# Designing a minibinder for an ABM domain-containing protein

Target sequence: MAETLEITTLRPAAGRTAKDFVEANADINAYLQRQPGFLWRRIVGTNDGRIIDIVAYDSLPHARAGAAGITGEMADSPVHATIDHDSVDWQITTALQYRM

Starting binder: NEEEEEQEEENLFYYMQITIVKMRRMLRKMIKSIEASGGGEGSEYVIELLEKILKILDTISKKLEREWLSEPEQ

Co-folded model of the target and the binder:
Amino acid sequence: MAETLEITTLRPAAGRTAKDFVEANADINAYLQRQPGFLWRRIVGTNDGRIIDIVAYDSLPHARAGAAGITGEMADSPVHATIDHDSVDWQITTALQYRM
Amino acid sequence: NEEEEEQEEENLFYYMQITIVKMRRMLRKMIKSIEASGGGEGSEYVIELLEKILKILDTISKKLEREWLSEPEQ
Repeated sequence: MAETLEITTLRPAAGRTAKDFVEANADINAYLQRQPGFLWRRIVGTNDGRIIDIVAYDSLPHARAGAAGITGEMADSPVHATIDHDSVDWQITTALQYRM
Repeated sequence: NEEEEEQEEENLFYYMQITIVKMRRMLRKMIKSIEASGGGEGSEYVIELLEKILKILDTISKKLEREWLSEPEQ
């Protein structure tokens, strides 16, 4: 089964930085380690100041469950206050090519 | 098209859930503010109403999550 990638593109909230977002993710990192099918995560910054947060799962159902818990179990996470939510582009995707 | 419609539904789920997160945070701040001021006449009633609203929001959030995960309700 192809990896399922949750890809979130966002900007930090007004008055916040990409560093603030990364630091606020400590509890989210722990949450993700507990999720069935979690594989890896990469948080990267772009030249124009956006953040791209990529979370990989082994299946679509696991990806949907993991994403749902971000606003469920982790509803009180400090991460939410660091995000400009009007800037968020959120997608769950499937890999079309596998290369080793 | 189907792909665009699916993405719009995913965005709606995120928007509704994050709105609930923001509302719950605001309501908790209101409760703490009332408690910190020592309360006044009717403050216990107002706090109880705010807590009921928090429960309703939690119920809505859980129903949205179940629908998102496509689990049937029993």

Every structure and every change in binding described here is a computer prediction, not a measurement.

## Candidate 1

What happens when the binder takes leucine in place of Phe13, asparagine in place of Arg24, tyrosine in place of Leu69 and glycine in place of Ser70?

Result: The swaps are expected to hurt binding, so the starting design remains the baseline. In that design, Phe13 on the binder's first helix and Leu69 on its second both rest against target Ala68. The candidate cannot be placed reliably, which leaves the cause unclear.

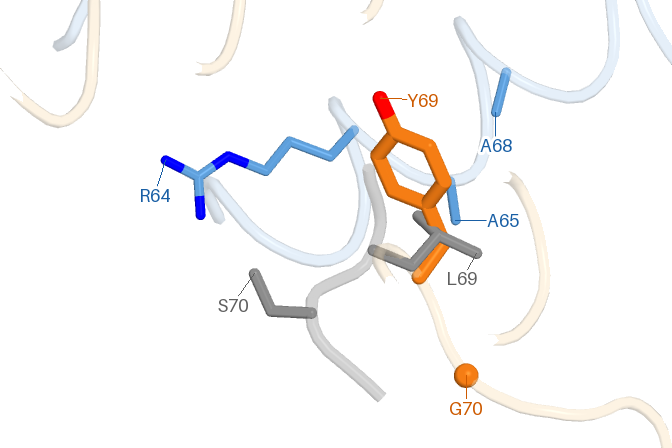
Tyrosine in place of Leu69 and glycine in place of Ser70 near target Arg64, Ala65 and Ala68, with old side chains gray, new ones orange and target residues blue. These views use one predicted model apiece and draw its polar contacts as dashes; a bond that most other predictions lack is treated as absent in the text.

## Candidate 2

How does the binder fare with arginine in place of both Glu6 and Gln7, methionine in place of Arg25 and glycine in place of Glu41?

Result: This set is predicted to boost binding and becomes the baseline. Position 7, on the first helix, trades a hydrogen bond to the backbone of target Trp90 for a salt bridge with target Asp89. That charge pairing may explain the gain, since the other new residues make no lasting contact.

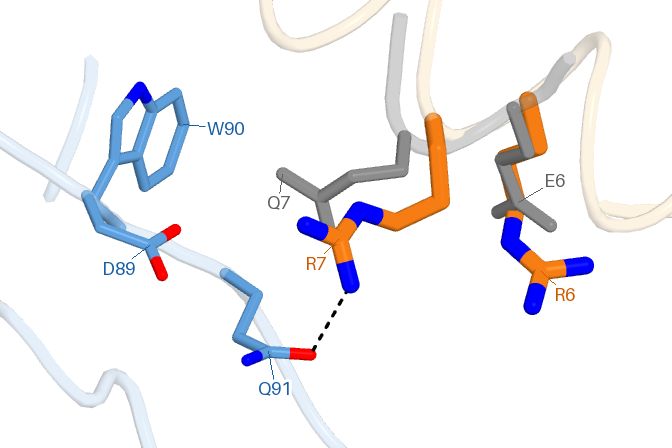
Arginine in place of Gln7 and Glu6, beside target Asp89, Trp90 and Gln91.

## Candidate 3

What follows from methionine in place of the binder's Arg7 and isoleucine in place of Tyr14?

Result: The pair is predicted to diminish binding and is dropped. Uncharged Met7 loses the bridge to target Asp89. Ile14 still meets target Trp90 but lacks tyrosine's reach and hydroxyl, giving up contact with target Val88 and a hydrogen bond to target His85. Salt bridges gained elsewhere apparently do not compensate.

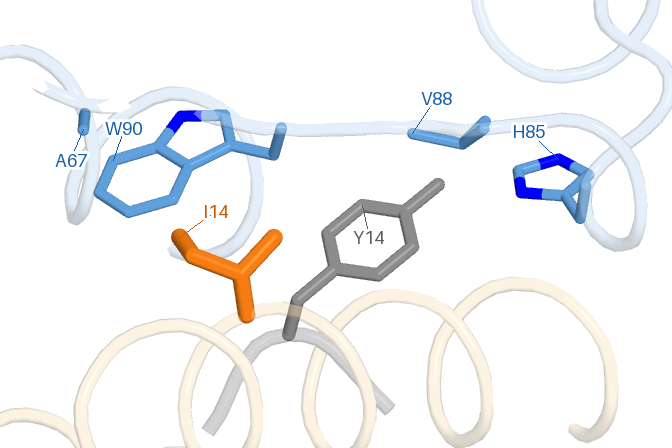
Isoleucine in place of Tyr14, near target His85, Val88 and Trp90.

## Candidate 4

What does phenylalanine in place of Trp68 do on the binder's second helix?

Result: A large boost in binding is predicted, making this the baseline. The smaller ring gives up target Trp90 and a hydrogen bond to the backbone of target Arg64, but lies against target Arg64 and Ala68. Binder Glu9 and Glu10 now form salt bridges with Arg64, perhaps because it has more room to meet them.

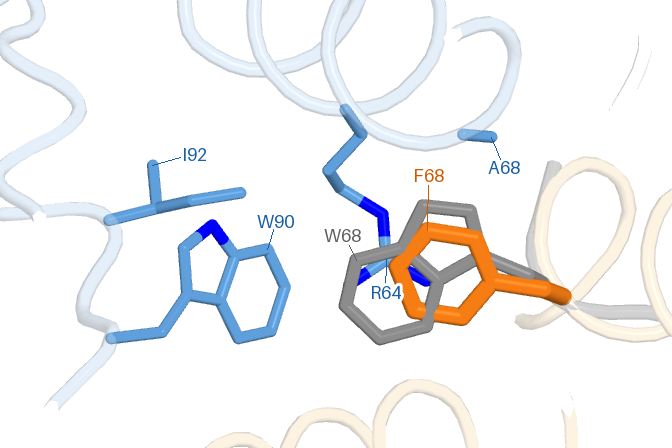
Phenylalanine in place of Trp68, among target Arg64, Ala68, Trp90 and Ile92.

## Candidate 5

Suppose the binder has leucine in place of Glu10, isoleucine in place of Tyr14 and asparagine in place of Arg24. How does binding respond?

Result: It is expected to be badly hurt, and the baseline stands. No dependable complex emerges. The swaps remove the groups that bond to target Arg64, His85 and Asp76, respectively, so the first helix plausibly loses anchors along its length.

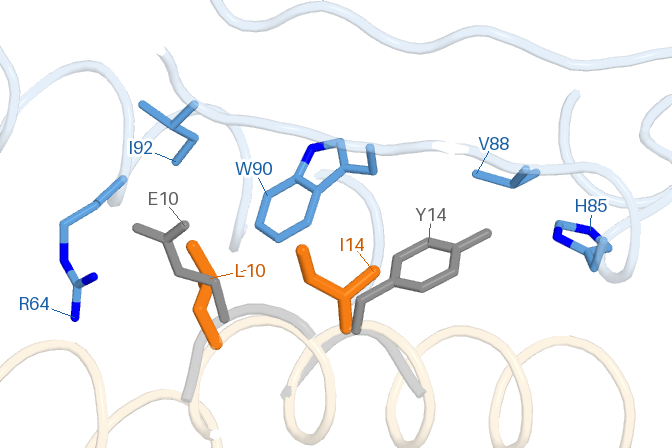
Leucine in place of Glu10 and isoleucine in place of Tyr14, overlaid on the baseline's pose near target Arg64, His85 and Trp90.

## Candidate 6

What is the effect of glutamine in place of both Arg6 and Asn11, tyrosine in place of Phe68 and valine in place of Glu73 in the binder?

Result: Predicted binding diminishes, so none is kept. Tyr68 preserves the ring's contacts, Gln11 hydrogen-bonds to the backbone of target Trp90, and Val73, in a loop, reaches target Leu60 and Arg64. Binder Glu9 loses its bridge to Arg64, but the contacts offer no clear explanation.

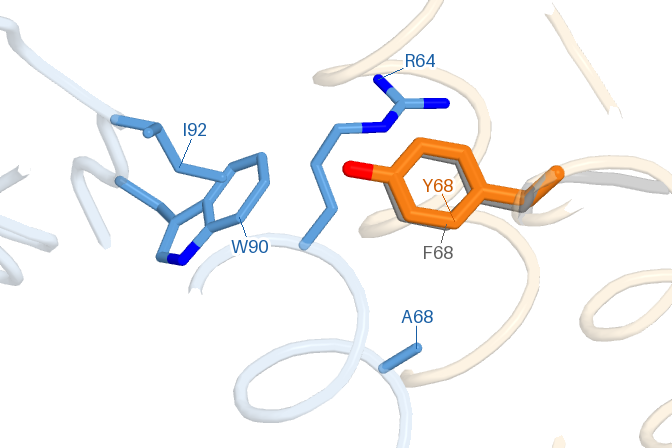
Tyrosine in place of Phe68, with target Arg64, Ala68, Trp90 and Ile92.

## Candidate 7

Does binding change with methionine in place of the binder's Arg6 and arginine in place of Glu65?

Result: These swaps are expected to hurt, and both are discarded. Position 6 only grazes the target either way, and position 65, on the second helix, still touches target Ala68. The binder's charge shifts, but the contacts do not account for the loss.

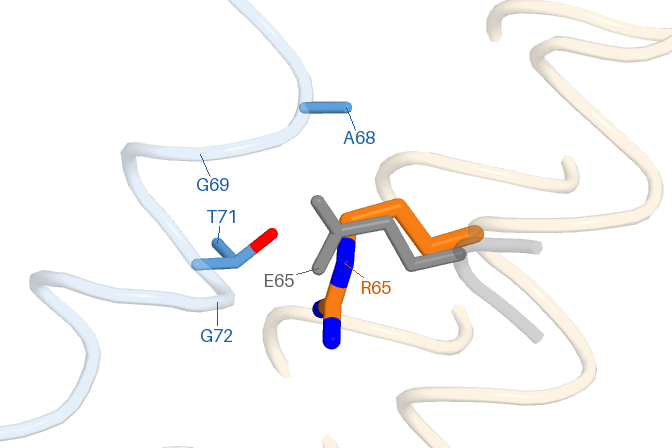
Arginine in place of Glu65, near target Ala68, Thr71 and Gly72.

## Candidate 8

What comes of arginine in place of the binder's Glu10 and alanine in place of Phe68?

Result: The combination is predicted to diminish binding sharply and is set aside. Its position on the target is uncertain. Both original residues engage target Arg64, so the likely trouble is a positive charge facing another positive charge, the missing ring, or both.

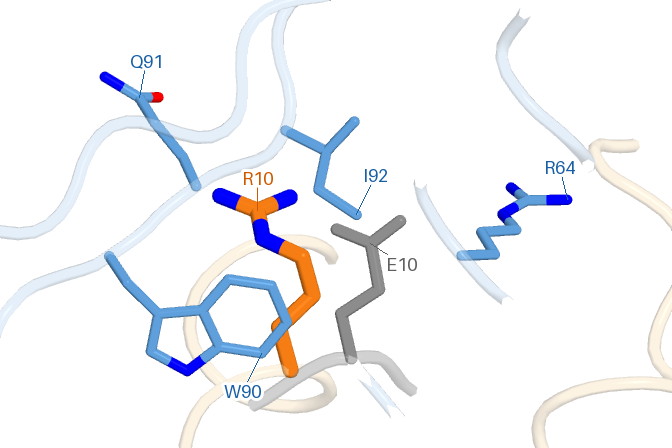
Arginine in place of Glu10, near target Arg64, Trp90 and Ile92.

## Candidate 9

How does glutamine in place of both Phe68 and Glu73 affect the binder?

Result: Expected binding is hurt severely, leaving the baseline unchanged. The candidate finds no convincing fit. Glu73 has no regular target contact to lose, so suspicion falls on position 68, where a flexible polar chain may cover target Arg64 and Ala68 poorly.

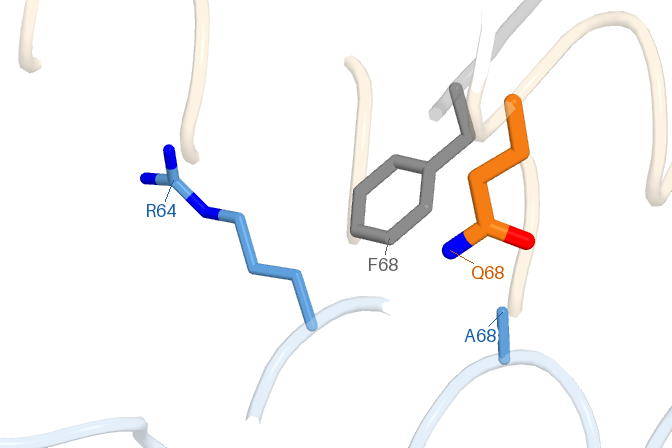
Glutamine in place of Phe68, beside target Arg64 and Ala68.

## Candidate 10

What about methionine in place of Gln17 and histidine in place of Arg28, both on the binder's first helix?

Result: Together they are expected to help binding, and they join the baseline. Met17 meets target Thr71 as glutamine does, and its nonpolar chain may better suit threonine's methyl group. His28 holds target Asp76 through a hydrogen bond instead of a salt bridge. Either swap could be responsible.

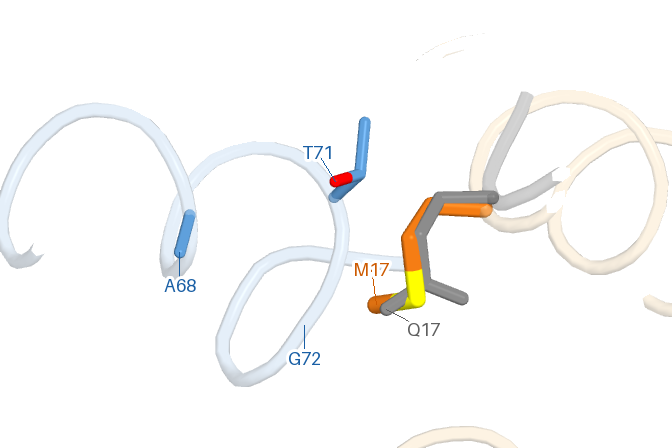
Methionine in place of Gln17, near target Ala68, Thr71 and Gly72.

## Candidate 11

How does the binder respond to serine in place of Ile18 and lysine in place of both Glu65 and Phe68?

Result: A steep drop in binding is predicted, and the baseline stays. No trustworthy arrangement appears. Small, polar serine may fail to cover target His85 as isoleucine does, while Lys68 replaces the ring with a positive charge that target Arg64 could repel.

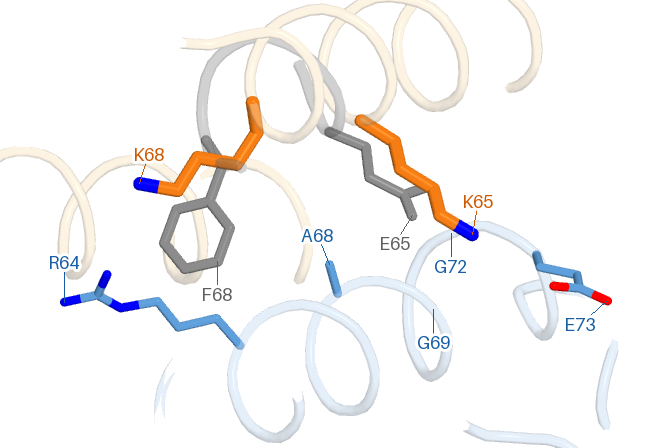
Lysine in place of Glu65 and Phe68, near target Arg64, Ala68 and Glu73.

## Candidate 12

What happens with leucine in place of the binder's Ile18 and histidine in place of Glu65?

Result: They are expected to hurt binding greatly and are not retained. His65 keeps contact with target Ala68, but Leu18 only brushes target His85, and binder His28 loses its bond to target Asp76. Leucine's different branching may unsettle the first helix, although the swaps cannot be judged separately.

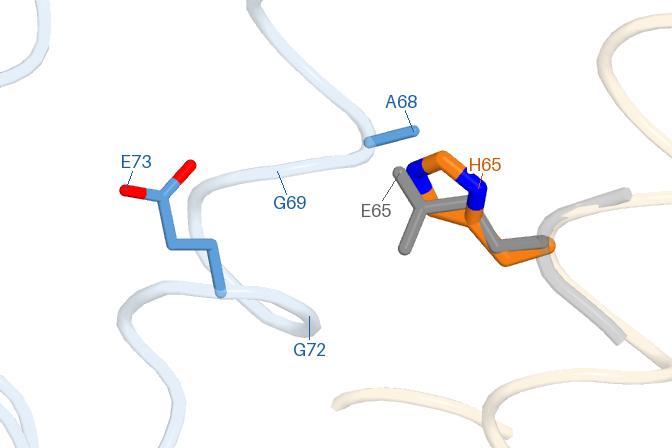
Histidine in place of Glu65, near target Ala68, Gly72 and Glu73.

## Candidate 13

What does asparagine in place of the binder's Arg24 do by itself?

Result: Predicted binding diminishes greatly, so arginine stays. Arg24 forms a salt bridge with Asp76 on a target loop, whereas short, neutral asparagine makes no lasting contact. Binder His28 also lets go of Asp76, suggesting that arginine secures this stretch of helix. The same swap may have contributed to the losses in candidates 1 and 5.

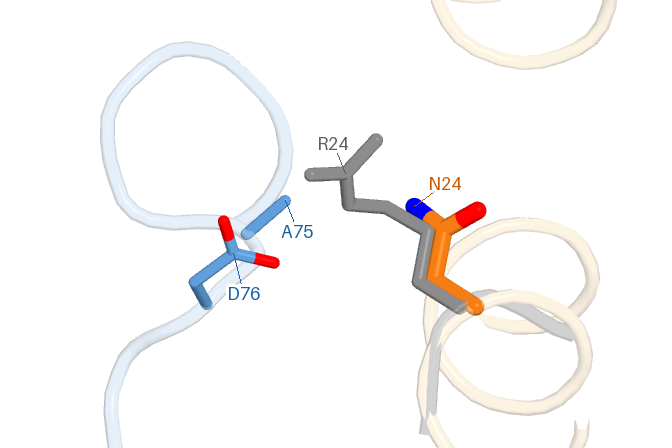
Asparagine in place of Arg24, beside target Ala75 and Asp76.

## Candidate 14

How does the current binder fare with tryptophan in place of Phe68?

Result: The reversal is expected to hurt binding and is not adopted. The larger ring regains target Trp90, but binder Glu10 loses its bridge to target Arg64, and binder Met25 leaves target His80. As in candidate 4, tryptophan seems to interfere with the pairing of Glu10 and Arg64.

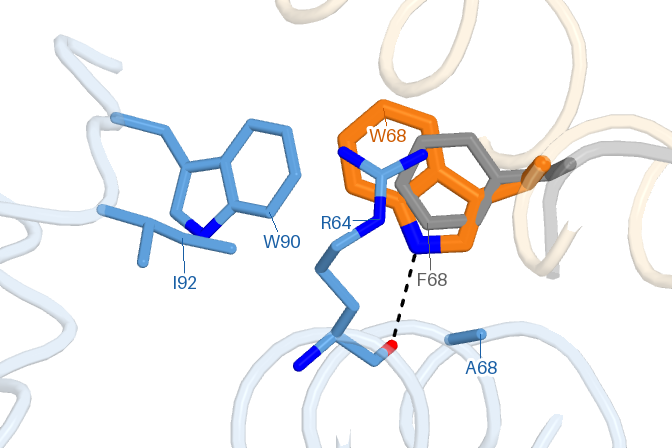
Tryptophan in place of Phe68, among target Arg64, Ala68, Trp90 and Ile92.

## Candidate 15

Consider a binder with methionine in place of Glu10, leucine in place of Ile18, alanine in place of His28 and lysine in place of Leu69. What follows?

Result: Binding is predicted to diminish substantially, and the baseline holds. Met10 touches target Arg64 but cannot pair with its charge, and binder Glu9 loses its bridge there too. Ala28 releases target Asp76, and Lys69 leaves Arg64. Leu18 does meet target His85 and Val88, and binder Tyr15 gains hydrogen bonds, but the lost anchors probably matter more.

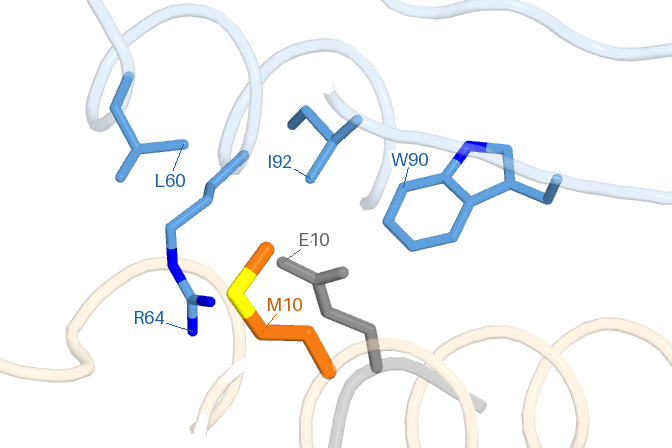
Methionine in place of Glu10, near target Leu60, Arg64, Trp90 and Ile92.

## Candidate 16

What is the outcome of aspartate in place of Glu10, isoleucine in place of Glu65 and tryptophan in place of Phe68 in the binder?

Result: The trio is predicted to boost binding and becomes the baseline. Asp10 keeps the bridge to target Arg64, while Trp68 spreads across target Arg64, Ala68, Trp90 and Ile92. Ile65 offers target Ala68 a nonpolar partner. Since tryptophan alone is expected to hurt, its neighbors evidently matter: the shorter acid may accommodate the larger ring, though Ile65 could also contribute.

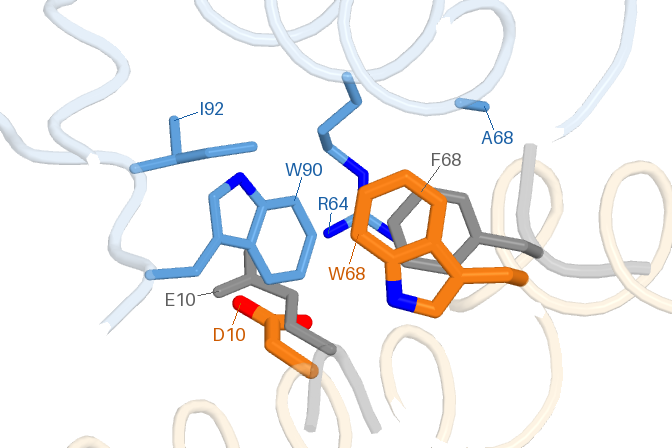
Tryptophan in place of Phe68 and aspartate in place of Glu10, with target Arg64, Ala68, Trp90 and Ile92.

## Candidate 17

What do histidine in place of Met17, asparagine in place of Ile18 and arginine in place of Lys22 do for the binder?

Result: They are expected to hurt binding considerably and are dropped. The complex cannot be modelled with confidence. In the baseline, Met17 lies against target Thr71, and Ile18 and Lys22 against target His85. More polar residues at 17 and 18 probably suit these surfaces poorly.

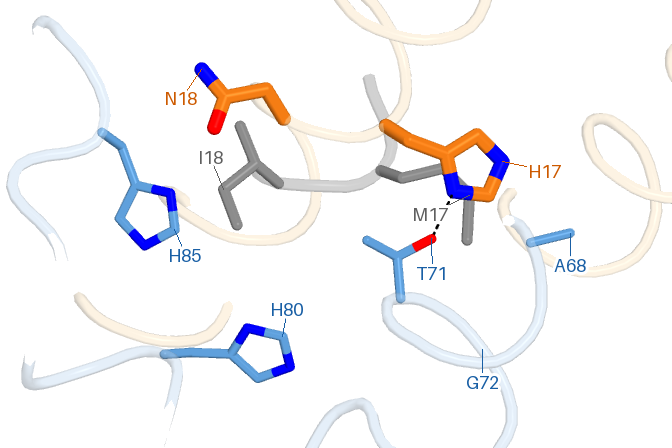
Histidine in place of Met17 and asparagine in place of Ile18, near target Thr71, His80 and His85.

## What the predictions favor

The best design is candidate 16, with a confidently modelled interface and far better predicted binding than the start. It carries Arg6, Arg7, Asp10, Met17, Met25, His28, Gly41 and Ile65, with position 68 back to tryptophan.

Final binder: NEEEERREEDNLFYYMMITIVKMRMMLHKMIKSIEASGGGGGSEYVIELLEKILKILDTISKKLIREWLSEPEQ

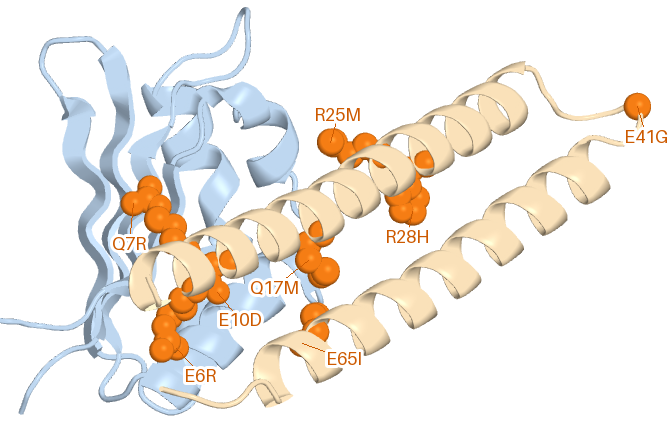
The whole final complex, with the target pale blue, the binder pale orange and side chains that differ from the start as orange spheres.

The predictions favor complementary charges along the binder's first helix: arginine at 7 for target Asp89, an acid at 10 for target Arg64, and arginine at 24, supported by histidine at 28, for target Asp76. Between them, binder Tyr14 supplies a ring and hydroxyl for target Trp90 and His85, while nonpolar Met17 and Ile18 cover target Thr71 and His85.

On the second helix, they favor an aromatic residue at 68 against target Arg64: phenylalanine alongside binder Glu10, or tryptophan alongside Asp10 and Ile65. Binder Leu69 adds nonpolar contact with target Arg64 and Ala65.

Above all, they argue against losing the binder's Arg24. With less certainty, because those swaps come in groups, they also disfavor removing the acid at 10, putting isoleucine at 14, replacing Ile18, introducing basic residues at 65 or giving up the ring at 68.